Mutations in a minibinder against a DUF86 domain-containing protein from Bacteroidota

Target sequence: MFKQDDIANLENIIWAIEKIENSLSSVSNIDELEENEEKYDSVIVKLMNIGESASNISDELKRKKSNVDWKGMYKMRNIIAHSYHKVDVNIIWDIAKNELPIDKKHVSDILKEIDSNG

Starting binder sequence: MSTPEEHLEEMLRKAAEKGVTLDDKSRQVLQILAELAQVPFTPRALLRIFDAIRKAGAMSPYSLLAAHHMLNIAIDALKEMYGEDYDDDQ

Backbone model:
């Protein structure tokens, strides 16, 4: 049985991904994101939230669910926190548009599995 | 001593022997990298190499973020060694 803290962190990851999706729902391309400082900053903050939550997931869960790149998420948070002004917006866009939907599905499946065993 | 172009041709020949062909985008990226391998490692050259790798789609976005971070560290070191306008090779 997974820890209650794991459930809360998984839910926070999904919440942050959904907030990013909402922020980007009206953004058609990278240039629009880069020009909209408020949305870009919101995406960045939510990416850091994802990485922080991922770092708090138990080692047991990380080992059992290695199809999620928990380490990559935490490294992302650290890089953003220390070098924000040098982060390439093209990479942020690619994470938000192409990687996070995959991560959301994987994390949602973990939550469904916990509920089924619950 | 092989040139970057000779190394590229050998790689393509070996791939063809195994029935592997490269699409046009992958070939263009390899050509750019071969040309850049003979260029001094300036900040601009390093960023061009990184951009080619990103466009090739060979790395996950999380891996690209980490690689770009390490690249910026290398660029900062080059600028400290050679000056802030090293990139301008004027």
């Amino acid at each position: 049985m997974f820890k209650q803290d794991d459930i809360a962190n998984l839910e926070n990851i999904i919440w942050a991904i959904e907030k990013i999706e909402n922020s980007l729902s009206s953004v058609s391309n990278i240039d629009e994101l880069e020009e909209n400082e408020e949305k870009y900053d919101s995406v960045i903050v939510k990416l850091m939230n994802i990485g922080e939550s991922a770092s708090n997931i138990s080692d047991e869960l990380k080992r059992k669910k290695s199809n999620v790149d928990w380490k990559g998420m935490y490294k992302m948070r650290n890089i953003i926190a220390h070098s924000y002004h040098k982060v390439d917006v093209n990479i942020i866009w690619d994470i938000a548009k192409n990687e996070l939907p995959i991560d959301k599905k994987h994390v949602s499946d973990i939550l469904k599995e916990i509920d089924s065993n619950g | 001593m092989s040139t970057p172009e000779e190394h590229l041709e050998e790689m393509l020949r070996k791939a063809a022997e195994k029935g592997v062909t490269l699409d046009d985008k992958s070939r263009q990226v390899l050509q750019i990298l071969a040309e850049l391998a003979q260029v001094p490692f300036t900040p601009r050259a390093l960023l061009r190499i990184f951009d080619a790798i990103r466009k090739a789609g060979a790395m996950s976005p999380y891996s690209l973020l980490a690689a770009h971070h390490m690249l910026n560290i290398a660029i900062d070191a080059l600028k400290e060694m050679y000056g802030e306008d090293y990139d301008d090779d004027q």

Every structure and binding outcome here came from computation, not from experiment.

1. The first mutant changed binder Arg54 to Ser, Tyr62 to Val and Asp76 to Gln, and computed binding went down. It removed a positive charge from helix 3, and an aromatic ring and a negative charge from helix 4. Neither design could be placed reliably on the target, so contacts could not explain the drop. The starting design remained the running best.

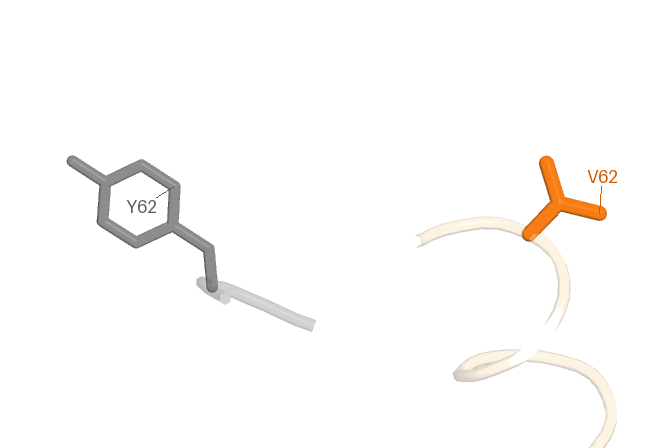
Binder Tyr62 to Val, with the old binder overlaid on the new pose, the old side chain gray and the new orange; target residues, blue in close-ups, are too distant to appear. Only one of the repeated predictions is pictured each time, with dashes for its possible hydrogen bonds; only those that persist from model to model count as bonds in the text.

2. Phe50 to Met, Tyr62 to Gln and Asn72 to Lys were together predicted to be deleterious. Aromatic side chains were lost from binder helices 3 and 4, but the binding mode stayed uncertain and no single mutation could be blamed. None was kept.

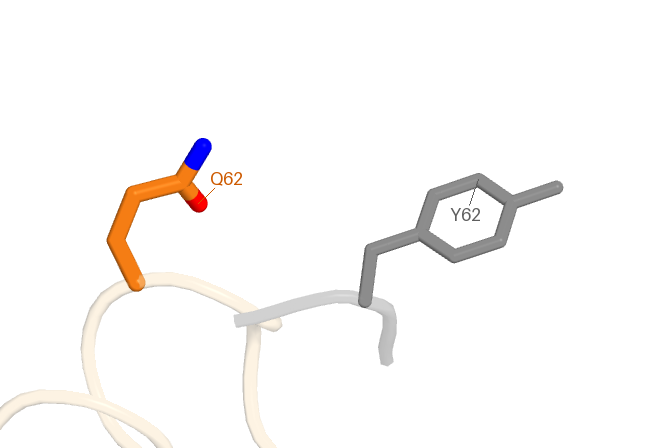
Binder Tyr62 to Gln, with the old binder overlaid on the new pose and no target residue in range.

3. Leu64 to Ile, in helix 4, was predicted to be neutral. The swap preserved size and hydrophobicity while moving the side chain's branch point. The model still found no convincing placement for the binder, and the starting design was retained.

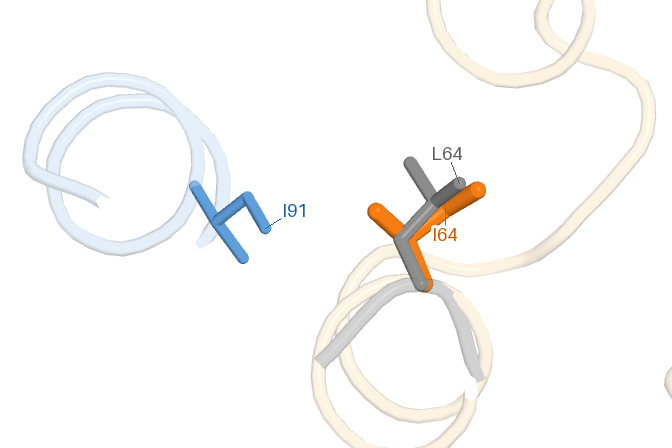
Binder Leu64 to Ile beside target Ile91.

4. With Ser26 to Asp, in helix 2, computed binding went up. The binder now took a well-defined position, in which Asp26 formed a salt bridge with target Lys75. A carboxylate offers lysine a full negative charge that the serine hydroxyl lacks, and this pairing probably helped settle the orientation. The mutant became the running best.

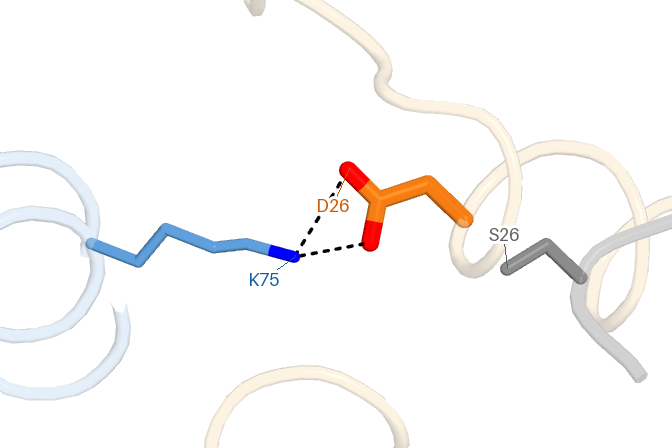
Binder Ser26 to Asp beside target Lys75, with the old binder overlaid on the new pose.

5. Met59 to Leu, Leu64 to Ala and Ala66 to Pro were predicted to be tolerated, without a clear gain. Binder loop position 59 had no lasting target contact in either form. Ala64 lay against target Ile91 as leucine had, and binder Arg54 now reached that residue too. Pro66 pressed on target Lys75 and Ile79, which alanine had only grazed. The added contact brought no net benefit, and the set was dropped.

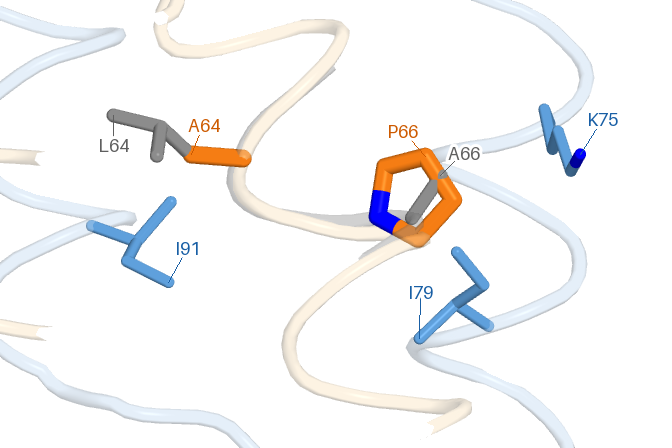
Binder Ala66 to Pro and Leu64 to Ala with target Lys75, Ile79 and Ile91.

6. Asp23 to Ser, Arg54 to Pro and Leu65 to Val made the design far less likely to bind, by the model. In the running best, binder Asp23 formed salt bridges from a loop to target Lys71 and Lys75, binder Arg54 paired with target Asp94, and binder Leu65 nestled against target Met76, Ile79 and Ile91. The mutant had no dependable placement and was discarded. Lost charge pairs, a shorter hydrophobic side chain and a proline in helix 3 could each have contributed.

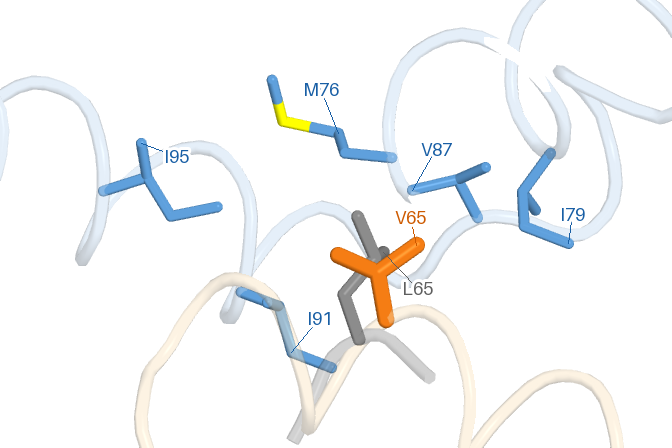
Binder Leu65 to Val among target Met76, Ile79, Val87, Ile91 and Ile95.

7. Glu10 to Gln left computed binding about where it was. Neither side chain at this helix 1 position engaged the target consistently, which may be why removing the charge mattered little. Glu10 stayed.

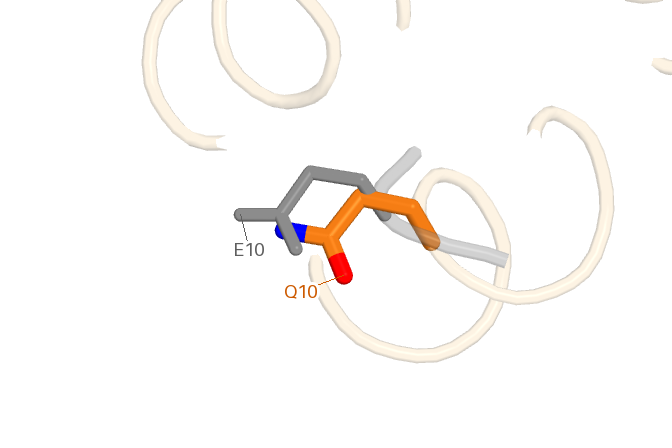
Binder Glu10 to Gln, with no target residue near enough to draw.

8. Leu64 to Ala, this time alone, was predicted to be beneficial. Leucine had rested on target Ile91, whereas alanine only brushed it. Meanwhile binder Arg54 shifted its packing from target Asn90 to Ile91, and binder Leu65 gained contact with target Ile95. The smaller side chain may have let its neighbours settle onto this hydrophobic patch. Ala64 joined Asp26 in the running best.

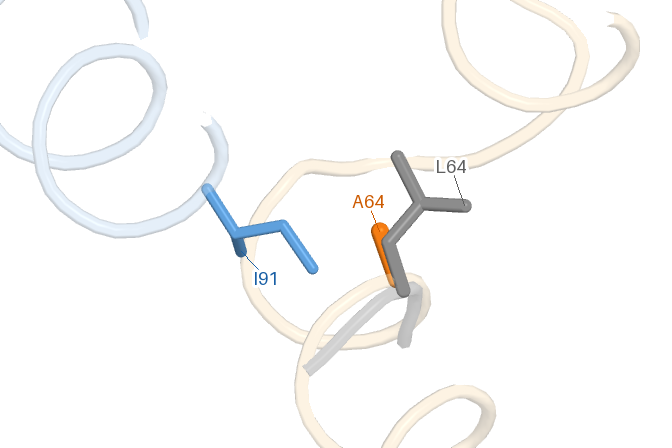
Binder Leu64 to Ala beside target Ile91.

9. Lys25 to Glu and Ala52 to Glu were jointly expected to help. These positions, in helices 2 and 3, made no persistent target contact before or after, so direct contacts did not explain the gain. A more negative binder might suit the lysines at the target site, although that site also has acidic residues. Both mutations were carried forward.

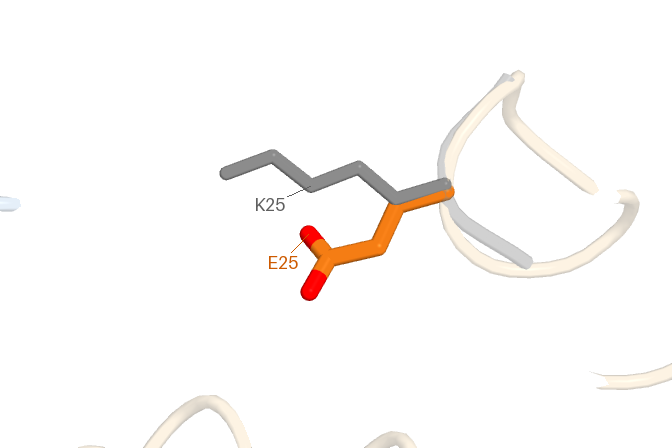
Binder Lys25 to Glu, with no target residue within drawing distance.

10. Pro61 to Ala, Tyr62 to His and Ala64 to Leu sent computed binding sharply down. Binder Tyr62 had spread across target Asp69, Gly72, Met73, Met76, Ile95 and Glu99 and hydrogen-bonded to target Asp103; the smaller histidine reached only Gly72 and Met76. Binder Ala61 kept proline's contacts with target Asp94, Ile95 and Glu99 and added a backbone hydrogen bond to Glu99. Binder Leu64 again leaned on target Ile91, while binder Phe50 and Arg54 lost it. Losing the tyrosine's reach and restoring bulk at position 64 were both plausible causes. The running best stood.

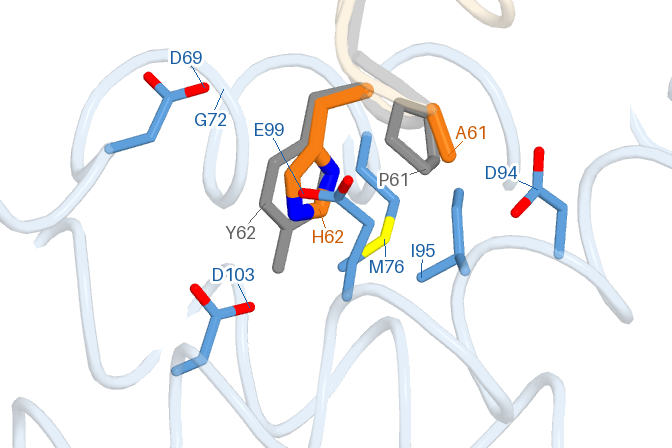
Binder Tyr62 to His and Pro61 to Ala with target Asp69, Gly72, Met76, Asp94, Ile95, Glu99 and Asp103.

11. On its own, Ala66 to Pro was predicted to be damaging. Proline again sat more closely on target Lys75 and Ile79, but binder Gly19 lost its backbone hydrogen bond to target His82. Packing was also lost between binder Asp23 and target Lys71, and between binder Leu65 and target Ile95. Proline lacks the amide hydrogen used within a helix and may have distorted helix 4, a cost that Ala64 perhaps masked in mutant 5. Ala66 was retained.

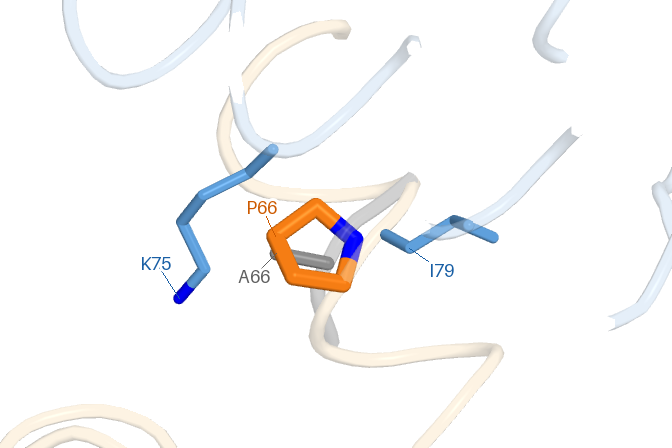
Binder Ala66 to Pro beside target Lys75 and Ile79.

12. Lys18 to Asn, in helix 1, was expected neither to help nor to hurt. It removed a positive charge near target Lys86, but asparagine only skimmed target His82, and the backbone hydrogen bond from binder Gly19 to that histidine disappeared. Relief of repulsion and loss of the bond may have cancelled out. Lys18 stayed.

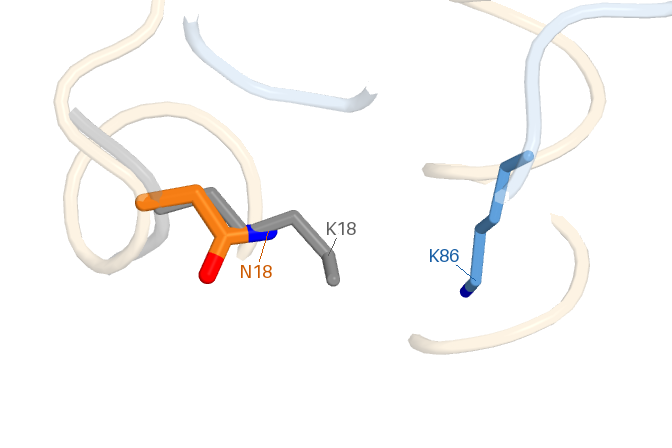
Binder Lys18 to Asn near target Lys86.

13. By the model, Ala64 to Glu made the design less likely to bind. Glutamate lay on target Ile91 but brought its negative charge close to target Asp94. Binder Phe50 lost target Ile91 and binder Leu65 lost target Ile95, although binder Asp51 no longer sat near the like-charged target Asp88. Repulsion and renewed crowding probably outweighed that relief, and alanine was kept.

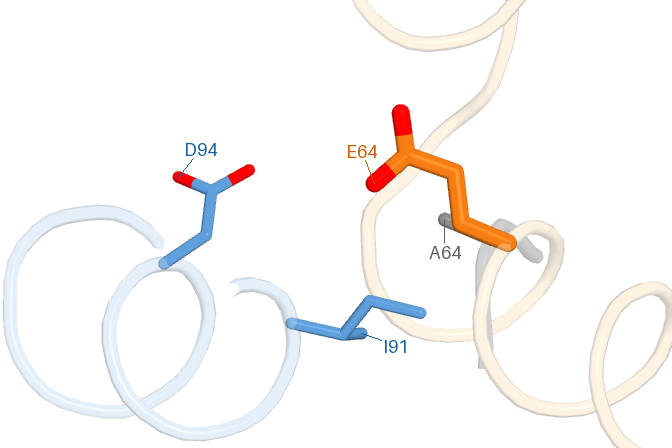
Binder Ala64 to Glu with target Ile91 and Asp94.

14. Asp26 to Lys, Phe50 to Gln and Leu65 to Trp were predicted to be strongly deleterious. The binder could no longer be positioned with confidence. Lysine reversed the charge that had paired with target Lys75, and polar glutamine replaced a ring that had rested on target Ile91. Tryptophan may also have been too large for leucine's place among target Met76, Ile79, Ile91 and Ile95. These effects could not be separated, and the mutant was set aside.

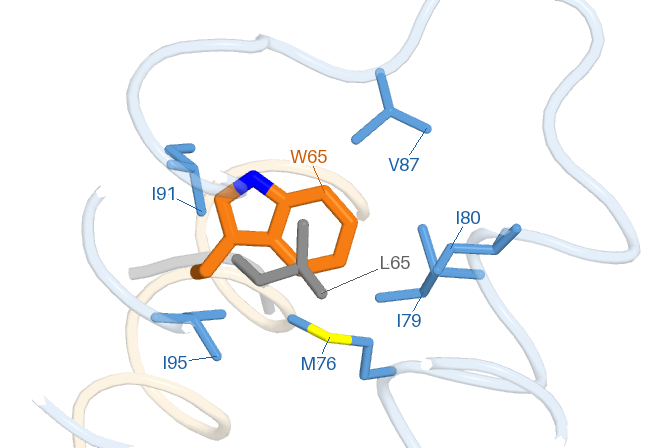
Binder Leu65 to Trp among target Met76, Ile79, Ile80, Val87, Ile91 and Ile95.

15. Pro40 to Tyr, Thr42 to Gly and Pro43 to Ala were predicted to be highly advantageous. Positions 40 and 42 lay in a loop and position 43 began helix 3; none held a stable target contact before or after. Elsewhere, binder Ala64 closed onto target Ile91 and binder His68 met target Asp88. The backbone hydrogen bond to target His82 passed from binder Gly19 to Lys18, and binder His69 lost a hydrogen bond to target Ser83. Removing prolines and adding glycine may have freed the loop and let the helices seat better, though the contacts hardly accounted for so large a gain. This mutant became the running best.

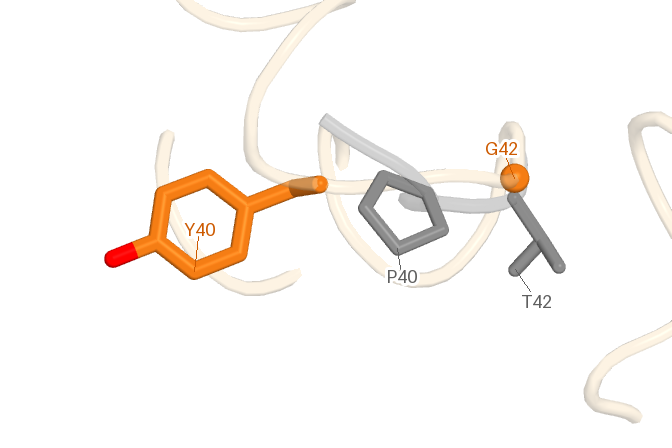
Binder Pro40 to Tyr and Thr42 to Gly, with no target residue close enough to show.

16. After Ala66 to Leu and Asn72 to Phe, both in helix 4, computed binding fell steeply. Leu66 bore on target Ile79, which alanine had scarcely reached, while position 72 remained in only marginal contact with target Lys86. Binder Lys18 lost both its backbone hydrogen bond to target His82 and its proximity to target Lys86. The added bulk may have displaced helix 1, but neither mutation was tested alone. Both were rejected.

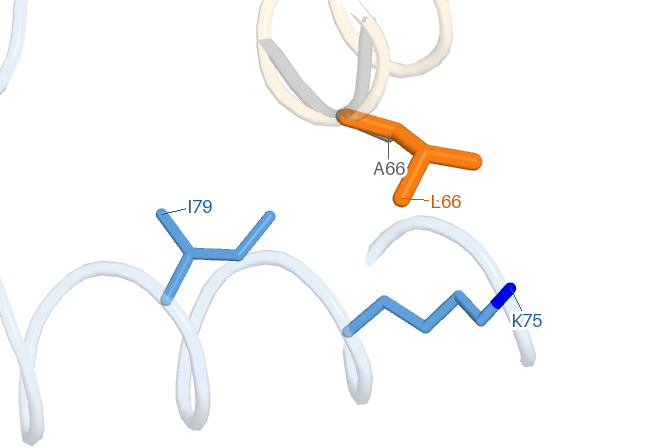
Binder Ala66 to Leu beside target Lys75 and Ile79.

17. Lys18 to Gln with Phe50 to Ile was expected to hurt severely. Gln18 removed the like charge near target Lys86 but had only a glancing contact with target His82 in place of the backbone hydrogen bond. Ile50 did not maintain phenylalanine's contact with target Ile91. Binder Ala64 and Leu65 also lost their packing against target Ile91 and Ile95, respectively. A looser hydrophobic patch and the missing bond probably outweighed any electrostatic relief, and the running best was unchanged.

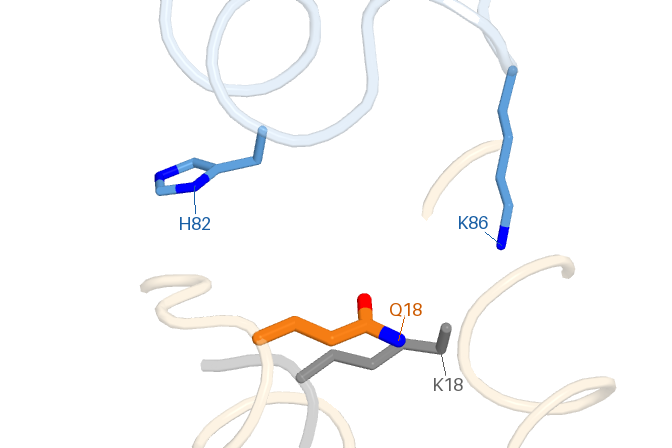
Binder Lys18 to Gln with target His82 and Lys86.

The best design overall was mutant 15, which had a confidently modelled interface and far better predicted binding than the start. It carried Lys25 to Glu, Ser26 to Asp, Pro40 to Tyr, Thr42 to Gly, Pro43 to Ala, Ala52 to Glu and Leu64 to Ala.

Final binder sequence: MSTPEEHLEEMLRKAAEKGVTLDDEDRQVLQILAELAQVYFGARALLRIFDEIRKAGAMSPYSALAAHHMLNIAIDALKEMYGEDYDDDQ

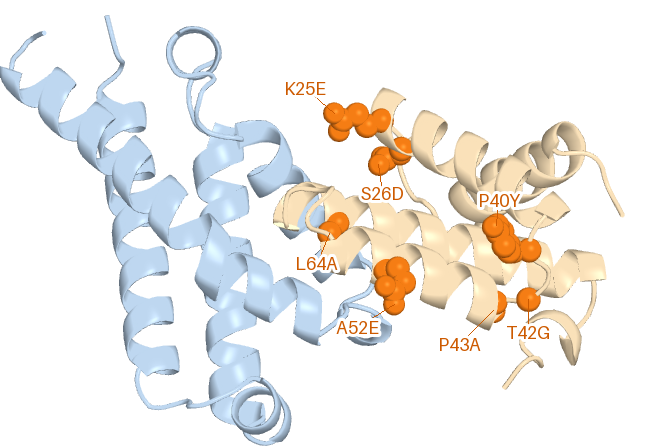
The whole final complex, with the target pale blue, the binder pale orange and side chains that differ from the start as orange spheres.

The predictions favored a binder that laid helix 4 across the hydrophobic patch of target Met76, Ile79, Ile91 and Ile95. On the binder, this meant a medium-sized aliphatic Leu65, a Tyr62 long enough to hydrogen-bond to target Asp103, and small alanines at positions 64 and 66. Binder Pro61, His68 and His69 extended the packing, while binder Phe50 and Arg54 covered target Ile91 from helix 3.

Around that patch, the model favored acidic partners for the target's lysines: binder Asp23 for target Lys71 and Lys75, binder Asp26 for target Lys75, and binder Asp76 for target Lys86. Of these, only Asp26 was tested in isolation. Target His82 was held by a backbone hydrogen bond with binder Lys18 and by packing from binder Val20. Away from the interface, binder Glu25 and Glu52 were favored as a pair, and Tyr40, Gly42 and Ala43 as a group.

The predictions argued against bulk or negative charge at binder position 64 and against proline at 66. On the weaker evidence of combined mutations, they also disfavored a positive charge at 26, replacing Phe50 or Tyr62, shrinking or enlarging Leu65, and adding bulk at 66 and 72.